Mutating a minibinder against an amino acid-binding protein

The target is an amino acid-binding protein from the Terrabacteria group.

Target sequence: MQSLKLSVLPEKYAVWRLSPEEPVPGPVLQGAGFLSITKTNKELSIVCREELVPEHSVTESGWRILKVAGPLDFSLTGILAGLGQPLARQGISIFALSTYNTDYLLVKEEKLDATIAVLKGEGHQFL

Starting binder sequence: QKLKVKVELSINGDSDDEEVRELRRIYEKAKKAIEEGEDDEIIFELLDELLNQHRKLLRLGKVKLVTIVIRIEN

This is the structural model for those sequences.
């Protein structure tokens, strides 16, 4: 599997669940940092900096984001398997998201050091 | 220990585009593999294929909004 270069985004993130009928909150769109908005027929799911989420929200906080250095070539395959399988073997839960340029993985803050160690052990680099 | 995998696909609007149909095909194949308890290696291979097809759609610009969320829990 090809060695990848990863970086850890500096802030803590939350996964915030809203009803699929709710509008995207304006403050989220104005906030800094990584933003991911996913709408399904069952939910509006927002990944954003955790301080942007109001108190008493339905949220999973304490996530950190790993960014694969991009842009990724179309010919590059096996990225999720190469990153995800070793983490799964170590019992580390992940979220995976892809964009035009690259892939992002979310891990819980308490698992970050272990994640870095595992992925370094697989030959990947952290910037 | 077996992984708990959840894959969500969201496409804004209907599309009969060939690449969208391919994305849906891979998505359904991945869901079936997860439901049938296939080996983790097979599941991860399908998830990679799914994300690759997703990025292809984003880069082609044929669909205004397509998102995939993959959650893998132990």
């Amino acid at each position: 599997m090809q060695s990848l270069k990863l970086s850890v985004l500096p802030e803590k993130y939350a996964v915030w669940r809203l009803s699929p009928e709710e509008p995207v909150p304006g403050p989220v769109l104005q906030g800094a940092g990584f933003l991911s908005i996913t709408k399904t027929n069952k939910e509006l799911s927002i990944v954003c900096r955790e301080e942007l989420v109001p108190e008493h929200s339905v949220t999973e906080s304490g996530w950190r984001i790993l960014k694969v250095a991009g842009p990724l070539d179309f010919s590059l395959t096996g990225i999720l398997a190469g990153l995800g399988q070793p983490l799964a073997r170590q019992g580390i839960s992940i979220f995976a998201l892809s964009t035009y340029n690259t892939d992002y993985l979310l891990v819980k803050e308490e698992k970050l050091d272990a994640t870095i160690a595992v992925l370094k052990g697989e030959g990947h680099q952290f910037l | 220990q077996k992984l708990k995998v959840k894959v969500e696909l969201s496409i804004n609007g209907d599309s009969d585009d060939e690449e969208v149909r391919e994305l849906r095909r891979i998505y359904e194949k991945a869901k079936k593999a997860i439901e049938e308890g296939e080996d983790d290696e097979i599941i991860f291979e399908l998830l990679d294929e799914l994300l690759n097809q997703h990025r292809k759609l984003l880069r082609l610009g044929k669909v205004k909004l397509v998102t995939i969320v993959i959650r893998i829990e132990n």

Every structure and every shift in binding described here comes from computation, not measurement.

1. Problem: Does mutating Arg59 to Gln, in the binder's second helix, leave binding intact? Solution: Yes, predicted binding is essentially untouched. Like arginine, glutamine hydrogen-bonds to the backbone of target Leu72 and Tyr100, but it trades packing against target Phe74 for a bond to that residue's backbone. The exchange appears even, and the starting design remains the baseline.

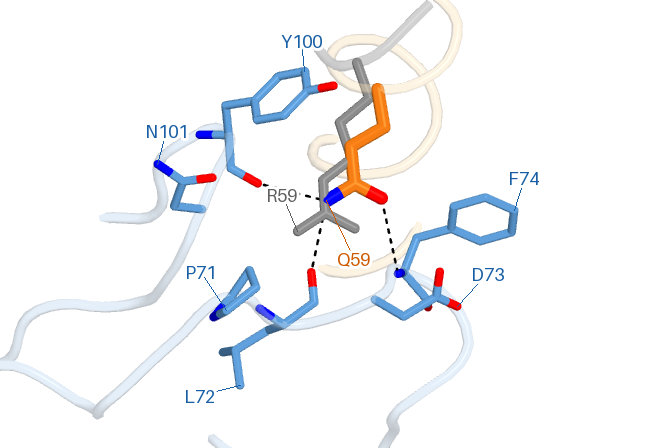
Arg59 to Gln, with the old side chain in gray, the new one in orange, and target residues including Leu72, Phe74 and Tyr100 in blue. Dashes in these pictures mark polar contacts in a single prediction; the text counts only contacts that most of the models share.

2. Problem: True or false: mutating both Asp40 to Val in the second helix and Ile72 to Thr in the second strand changes binding very little. Solution: False; predicted binding deteriorates, and the baseline stays. Binder Asp40 only grazes target Gln85, whereas binder Ile72 pairs backbones with target Ile94 and rests against it. Losing that nonpolar contact is a plausible cause, but the candidate cannot be placed reliably and neither mutation is tested alone.

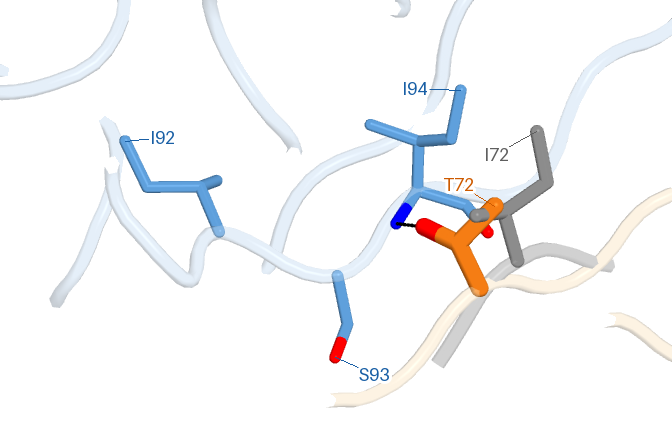
Ile72 to Thr, with target Ile92, Ser93 and Ile94.

3. Problem: What is the net effect on binding of mutating Glu8 to Phe in the first strand? Solution: No net effect is predicted. Glutamate brushes target Thr40, and phenylalanine merely brushes target Glu43, so the ring seems to find little to cover. Binder Thr67 gains contact with target Thr38, but the mutation is not kept.

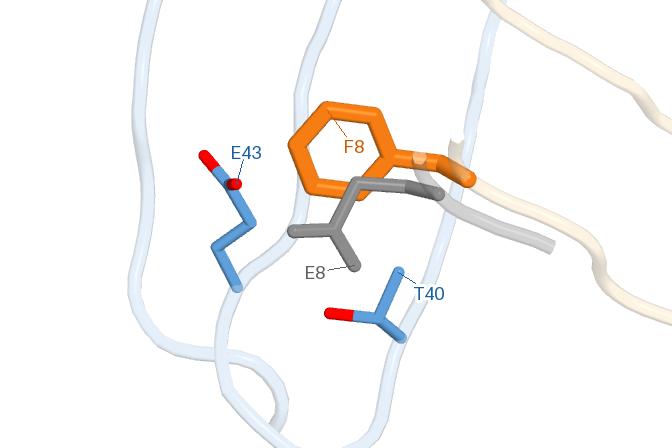
Glu8 to Phe, with target Thr40 and Glu43.

4. Problem: Does mutating Glu8 to Asn along with Asp48 to Tyr make this binder stickier? Solution: No, it is predicted to be far less sticky, and the baseline stands. Binder Glu8 hardly reaches the target, but Asp48, in the second helix, hydrogen-bonds to the backbone of target Ile79, Leu80 and Ala81. A small carboxylate suits the exposed amides at the start of a helix, and bulky tyrosine probably cannot replace it. However, the mutations come together and yield no dependable bound structure.

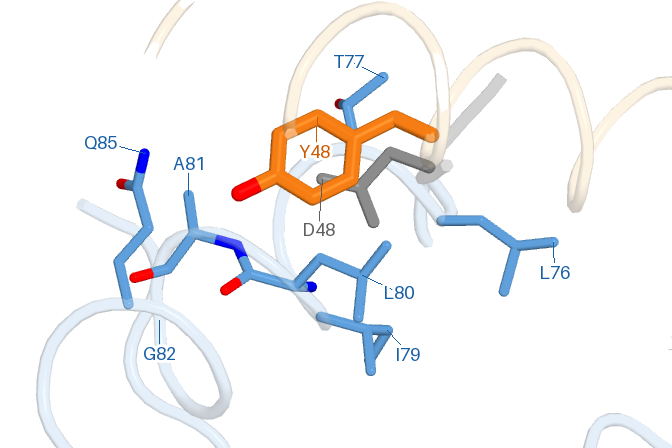
Asp48 to Tyr, with target residues including Ile79, Leu80 and Ala81.

5. Problem: Does mutating Val69 to Gly, in the second strand, weaken or strengthen the binder's grip? Solution: It strengthens the predicted grip, and this candidate becomes the baseline. Valine lies against target Thr38 and Phe95, while glycine only skims target Phe95, Ala96 and Leu97. The contacts do not explain the gain, though removing the side chain may let the strand settle more comfortably.

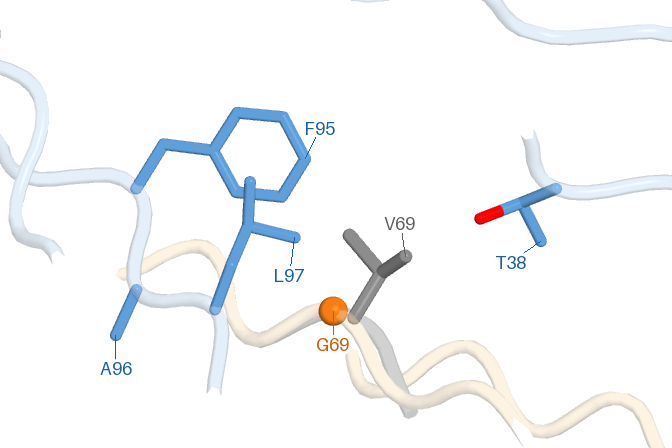
Val69 to Gly, with target Thr38, Phe95, Ala96 and Leu97.

6. Problem: With Arg55 to Lys in the second helix, would the binder lose grip? Solution: Yes, its modelled grip loosens, so arginine stays. Lysine preserves the salt bridge to target Asp103 but gives up hydrogen bonds to the backbone of target Thr99 and Thr102, plus packing against Tyr100 and Thr102. Binder His54 also loses its bond to target Ser98. Charge alone seems insufficient where arginine's broad tip can engage several partners.

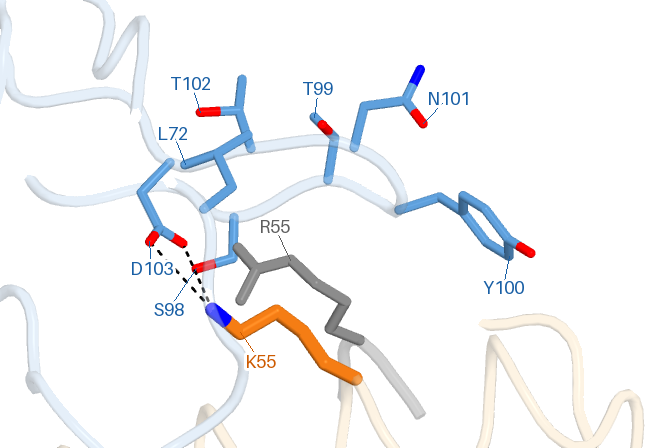
Arg55 to Lys, with target residues including Thr99, Tyr100, Thr102 and Asp103.

7. Problem: Does mutating Ile70 to Val, in the second strand, leave binding intact? Solution: No, it impairs predicted binding and is dropped. Backbone pairing with target Ala96 survives, but the shorter side chain no longer reaches target Leu80. Packing against target Ser98 also passes from binder His54 to Leu51. Isoleucine's extra carbon may help this region fit together.

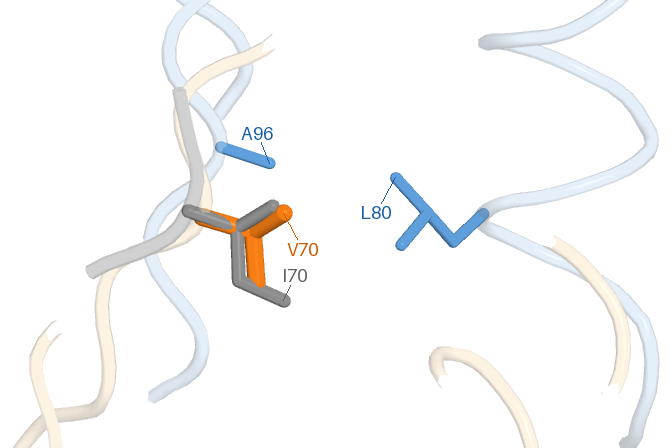
Ile70 to Val, with target Leu80 and Ala96.

8. Problem: True or false: mutating Thr67 to Asn, in the second strand, changes binding very little. Solution: True, according to the prediction, and the baseline is unchanged. Threonine scarcely meets target Ile37 and Thr38, whereas asparagine hydrogen-bonds to target Ser36, Thr38 and the backbone of Ile37. These bonds may only repay the cost of separating polar groups from water.

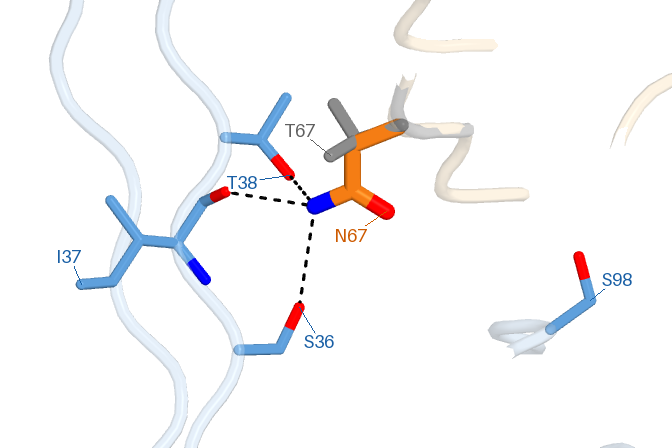
Thr67 to Asn, with target Ser36, Ile37, Thr38 and Ser98.

9. Problem: What is the net effect of mutating Glu8 to Met? Solution: A net gain in binding is predicted, and Met8 joins Gly69 in the baseline. Glutamate now sits near the like charge of target Glu43; methionine removes that charge and leans on target Thr38, although binder Leu3 loses contact with target Ala88. Since uncharged phenylalanine makes no difference on the earlier baseline, methionine's flexible fit may matter alongside relief of repulsion.

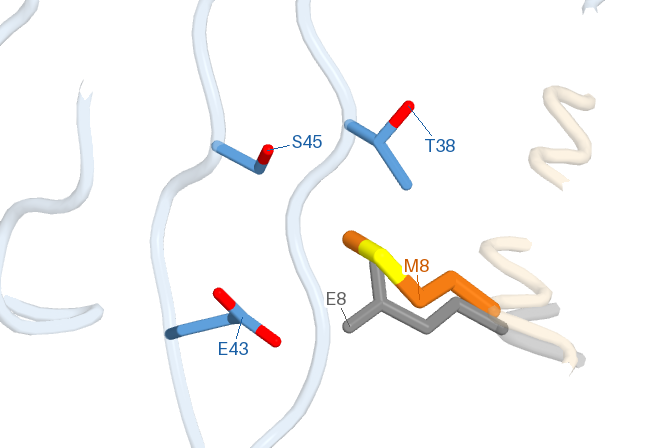
Glu8 to Met, with target Thr38, Glu43 and Ser45.

10. Problem: Does mutating Asn74 to Asp, at the end of the binder chain, make it stickier? Solution: No, it is computed to be far less sticky, so asparagine stays. Contact with target Gly91 persists, but the residue's backbone bond to target Ser93 disappears. Hydrogen bonds to target Ser98 shift from binder His54 to Arg55 and Ile68, and binder Ser10 releases target Lys39. The added negative charge may unsettle the fit, but no single contact clearly explains so large a loss.

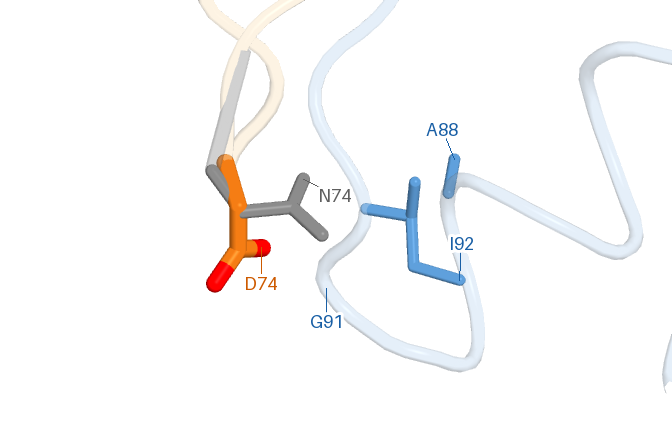
Asn74 to Asp, with target Ala88, Gly91 and Ile92.

11. Problem: On the present baseline, does Arg59 to Gln weaken or strengthen the grip? Solution: It strengthens the predicted grip and is carried forward. Glutamine again bonds to the backbone of target Leu72, Phe74 and Tyr100, but this time retains arginine's packing against both rings. As in candidate 1, binder Asn52 gains contact with target Thr77, and binder Arg55 with target Leu72 and Phe74. The preserved ring packing may be why a once neutral mutation now helps.

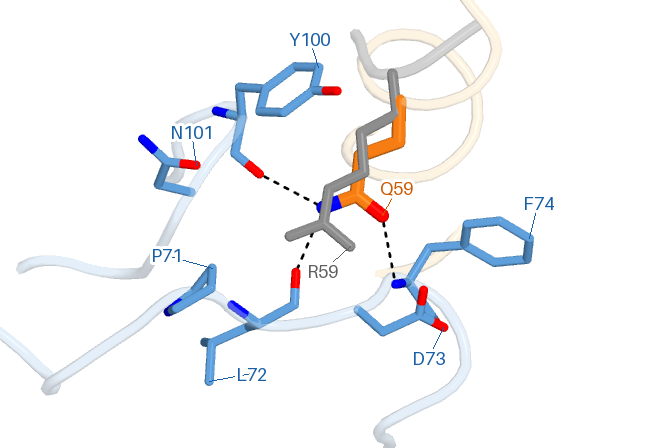
Arg59 to Gln, with target residues including Leu72, Phe74 and Tyr100.

12. Problem: With Leu51 to Met in the second helix and Glu73 to Asp in the second strand, would the binder lose grip? Solution: No, its modelled grip tightens, and both mutations enter the baseline. Methionine keeps leucine's contact with target Leu80 and extends to Ser98. Aspartate hydrogen-bonds to target Ser93, which glutamate only grazes, while binder Asn74 loses its own bond there. Binder Arg71 also meets target Trp63. Either the longer reach or the new bond could help, and the credit cannot be divided.

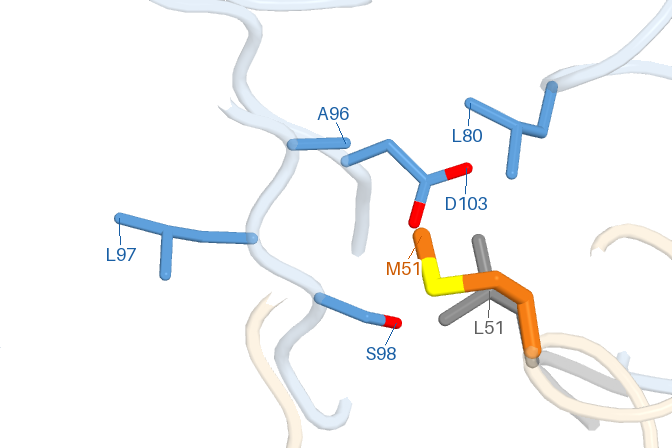
Leu51 to Met, with target residues including Leu80 and Ser98.

13. Problem: Does mutating Phe44 to Arg, in the second helix, leave binding intact? Solution: No, it severely impairs predicted binding and is discarded. Phenylalanine covers Ala81, Gly84, Gln85 and Ala88 on the target helix, where small residues leave room for a flat ring. Charged arginine probably suits this largely nonpolar patch poorly, though there is no trustworthy model of its contacts.

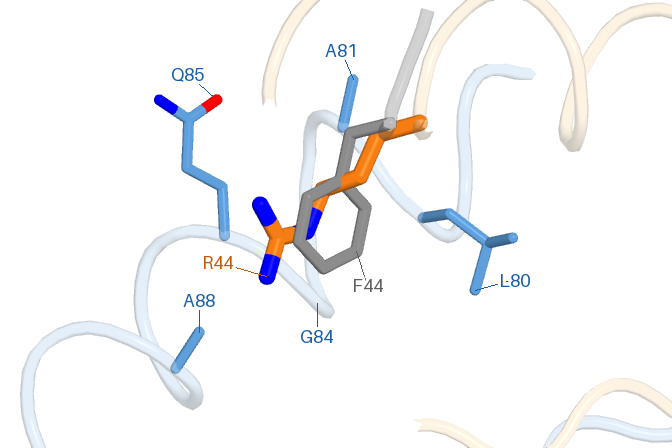
Phe44 to Arg, with target Leu80, Ala81, Gly84, Gln85 and Ala88.

14. Problem: True or false: on the present baseline, Ile70 to Val changes binding very little. Solution: False; predicted binding deteriorates sharply, and isoleucine stays. Both residues pair backbones with target Ala96, and here neither packs against target Leu80. Binder Leu60 loses contact with target Phe74, suggesting an indirect effect, but the local contacts leave the size of the loss unexplained.

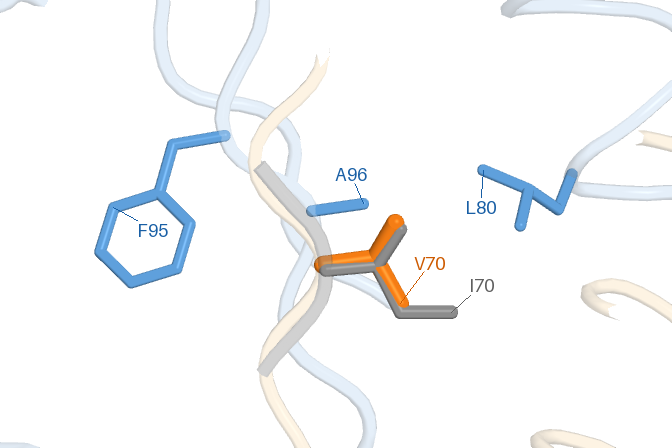
Ile70 to Val, with target Leu80, Phe95 and Ala96.

15. Problem: What is the net effect of mutating His54 to Asn in the second helix? Solution: No net effect on binding is predicted, and the baseline holds. Histidine's packing against target Ser98 dwindles to a light touch, while binder Asn74 gains a bond to the backbone of target Ile92. Either the changes offset each other or the ring contributes little.

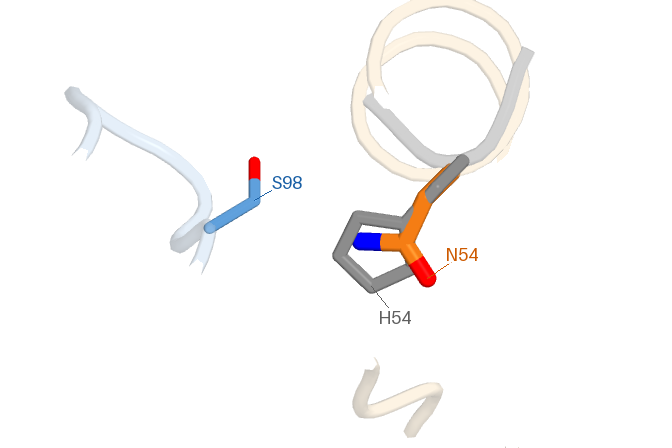
His54 to Asn, with target Ser98.

16. Problem: Does mutating Leu47 to Phe, in the second helix, make the binder stickier? Solution: No, it is predicted to be much less sticky, so leucine stays. The ring presses against target Leu80, which leucine now only skims. Binder Met51 and His54 gain contacts too, but binder Asp73 loses its bond to target Ser93. The extra bulk may distort the fit even as it adds contact.

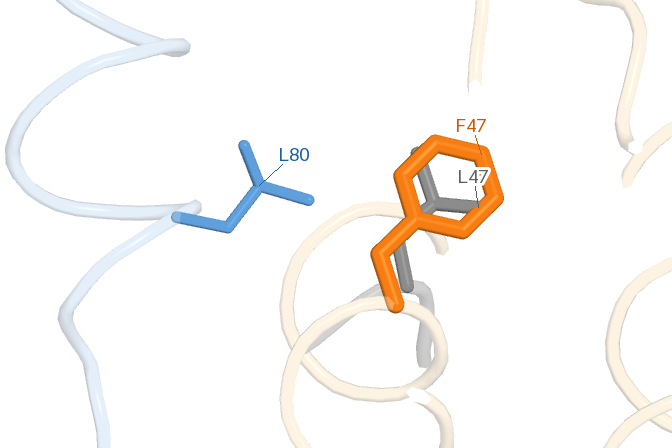
Leu47 to Phe, with target Leu80.

17. Problem: Does mutating Ile70 to Leu weaken or strengthen the grip? Solution: It greatly weakens the predicted grip and is not kept. Pairing with target Ala96 remains, and binder Asn74 gains bonds to the backbone of target Ala88 and Ile92. However, binder Leu58 and Leu60 lose contact with target Thr99 and Phe74, respectively. Taken with valine, this suggests that isoleucine's size and branching both help position the binder.

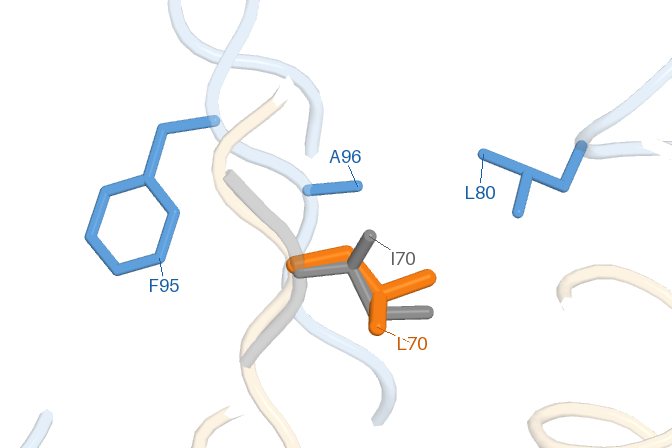
Ile70 to Leu, with target Leu80, Phe95 and Ala96.

18. Problem: With Ile42 to Arg in the second helix plus Ile70 to Val, would the binder lose grip? Solution: Yes, its computed grip loosens, and the baseline stays. Neither residue at binder position 42 makes lasting contact with the target, and Val70 retains the pairing with target Ala96. These contacts do not explain the loss, which agrees with the earlier valine candidates; the part played by Arg42 is uncertain.

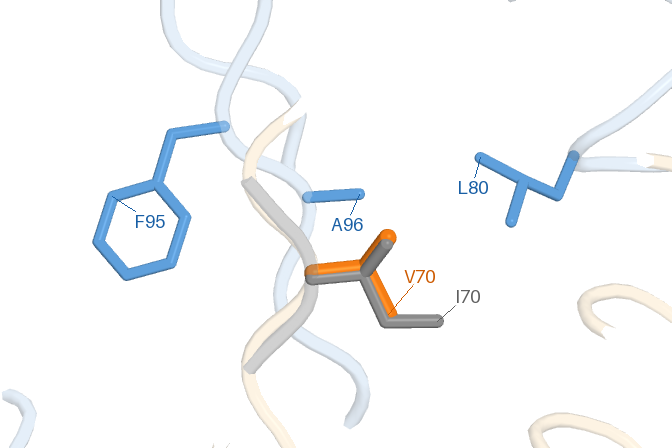
Ile70 to Val, with target Leu80, Phe95 and Ala96.

The best design overall carries Glu8 to Met, Leu51 to Met, Arg59 to Gln, Val69 to Gly and Glu73 to Asp. It is predicted to bind far better than the start, and its interface is modelled with confidence.

Final binder sequence: QKLKVKVMLSINGDSDDEEVRELRRIYEKAKKAIEEGEDDEIIFELLDELMNQHRKLLQLGKVKLVTIGIRIDN

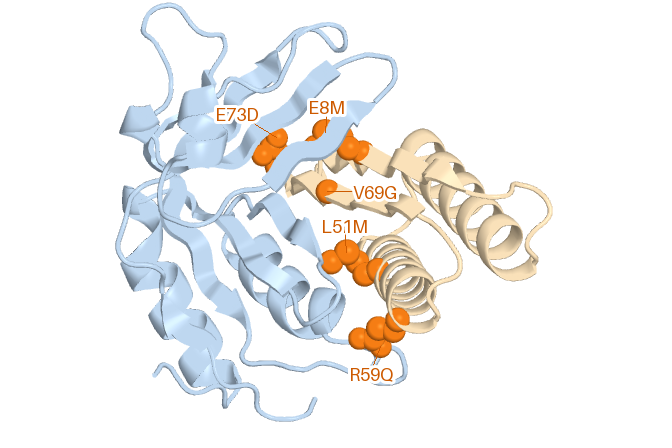
The whole final complex, with the target in pale blue, the binder in pale orange and the side chains that differ from the start as orange spheres.

Along the binder's second helix, the predictions favor an aromatic ring at 44 over target Gly84 and Ala88, and a small carboxylate at 48 against the backbone around target Leu80. They favor arginine at 55, engaging target Asp103 and the neighboring backbone, and glutamine at 59, bonding to the target loops that carry Phe74 and Tyr100.

In the binder's strands, they favor isoleucines at 70 and 72 pairing with target Ala96 and Ile94, glycine at 69, and flexible, uncharged methionine at 8. Methionine at 51 and aspartate at 73 are supported only as a pair. Binder Lys6 and Arg71 form modelled salt bridges with target Glu43 and Glu60, though neither is tested, while binder positions 54 and 67 tolerate asparagine.

The predictions argue against arginine at binder position 44, a bulky ring at 47, lysine at 55, aspartate at 74, and even the close substitutes valine and leucine at 70. They also caution against pursuing extra contacts for their own sake, since overall fit appears to matter more.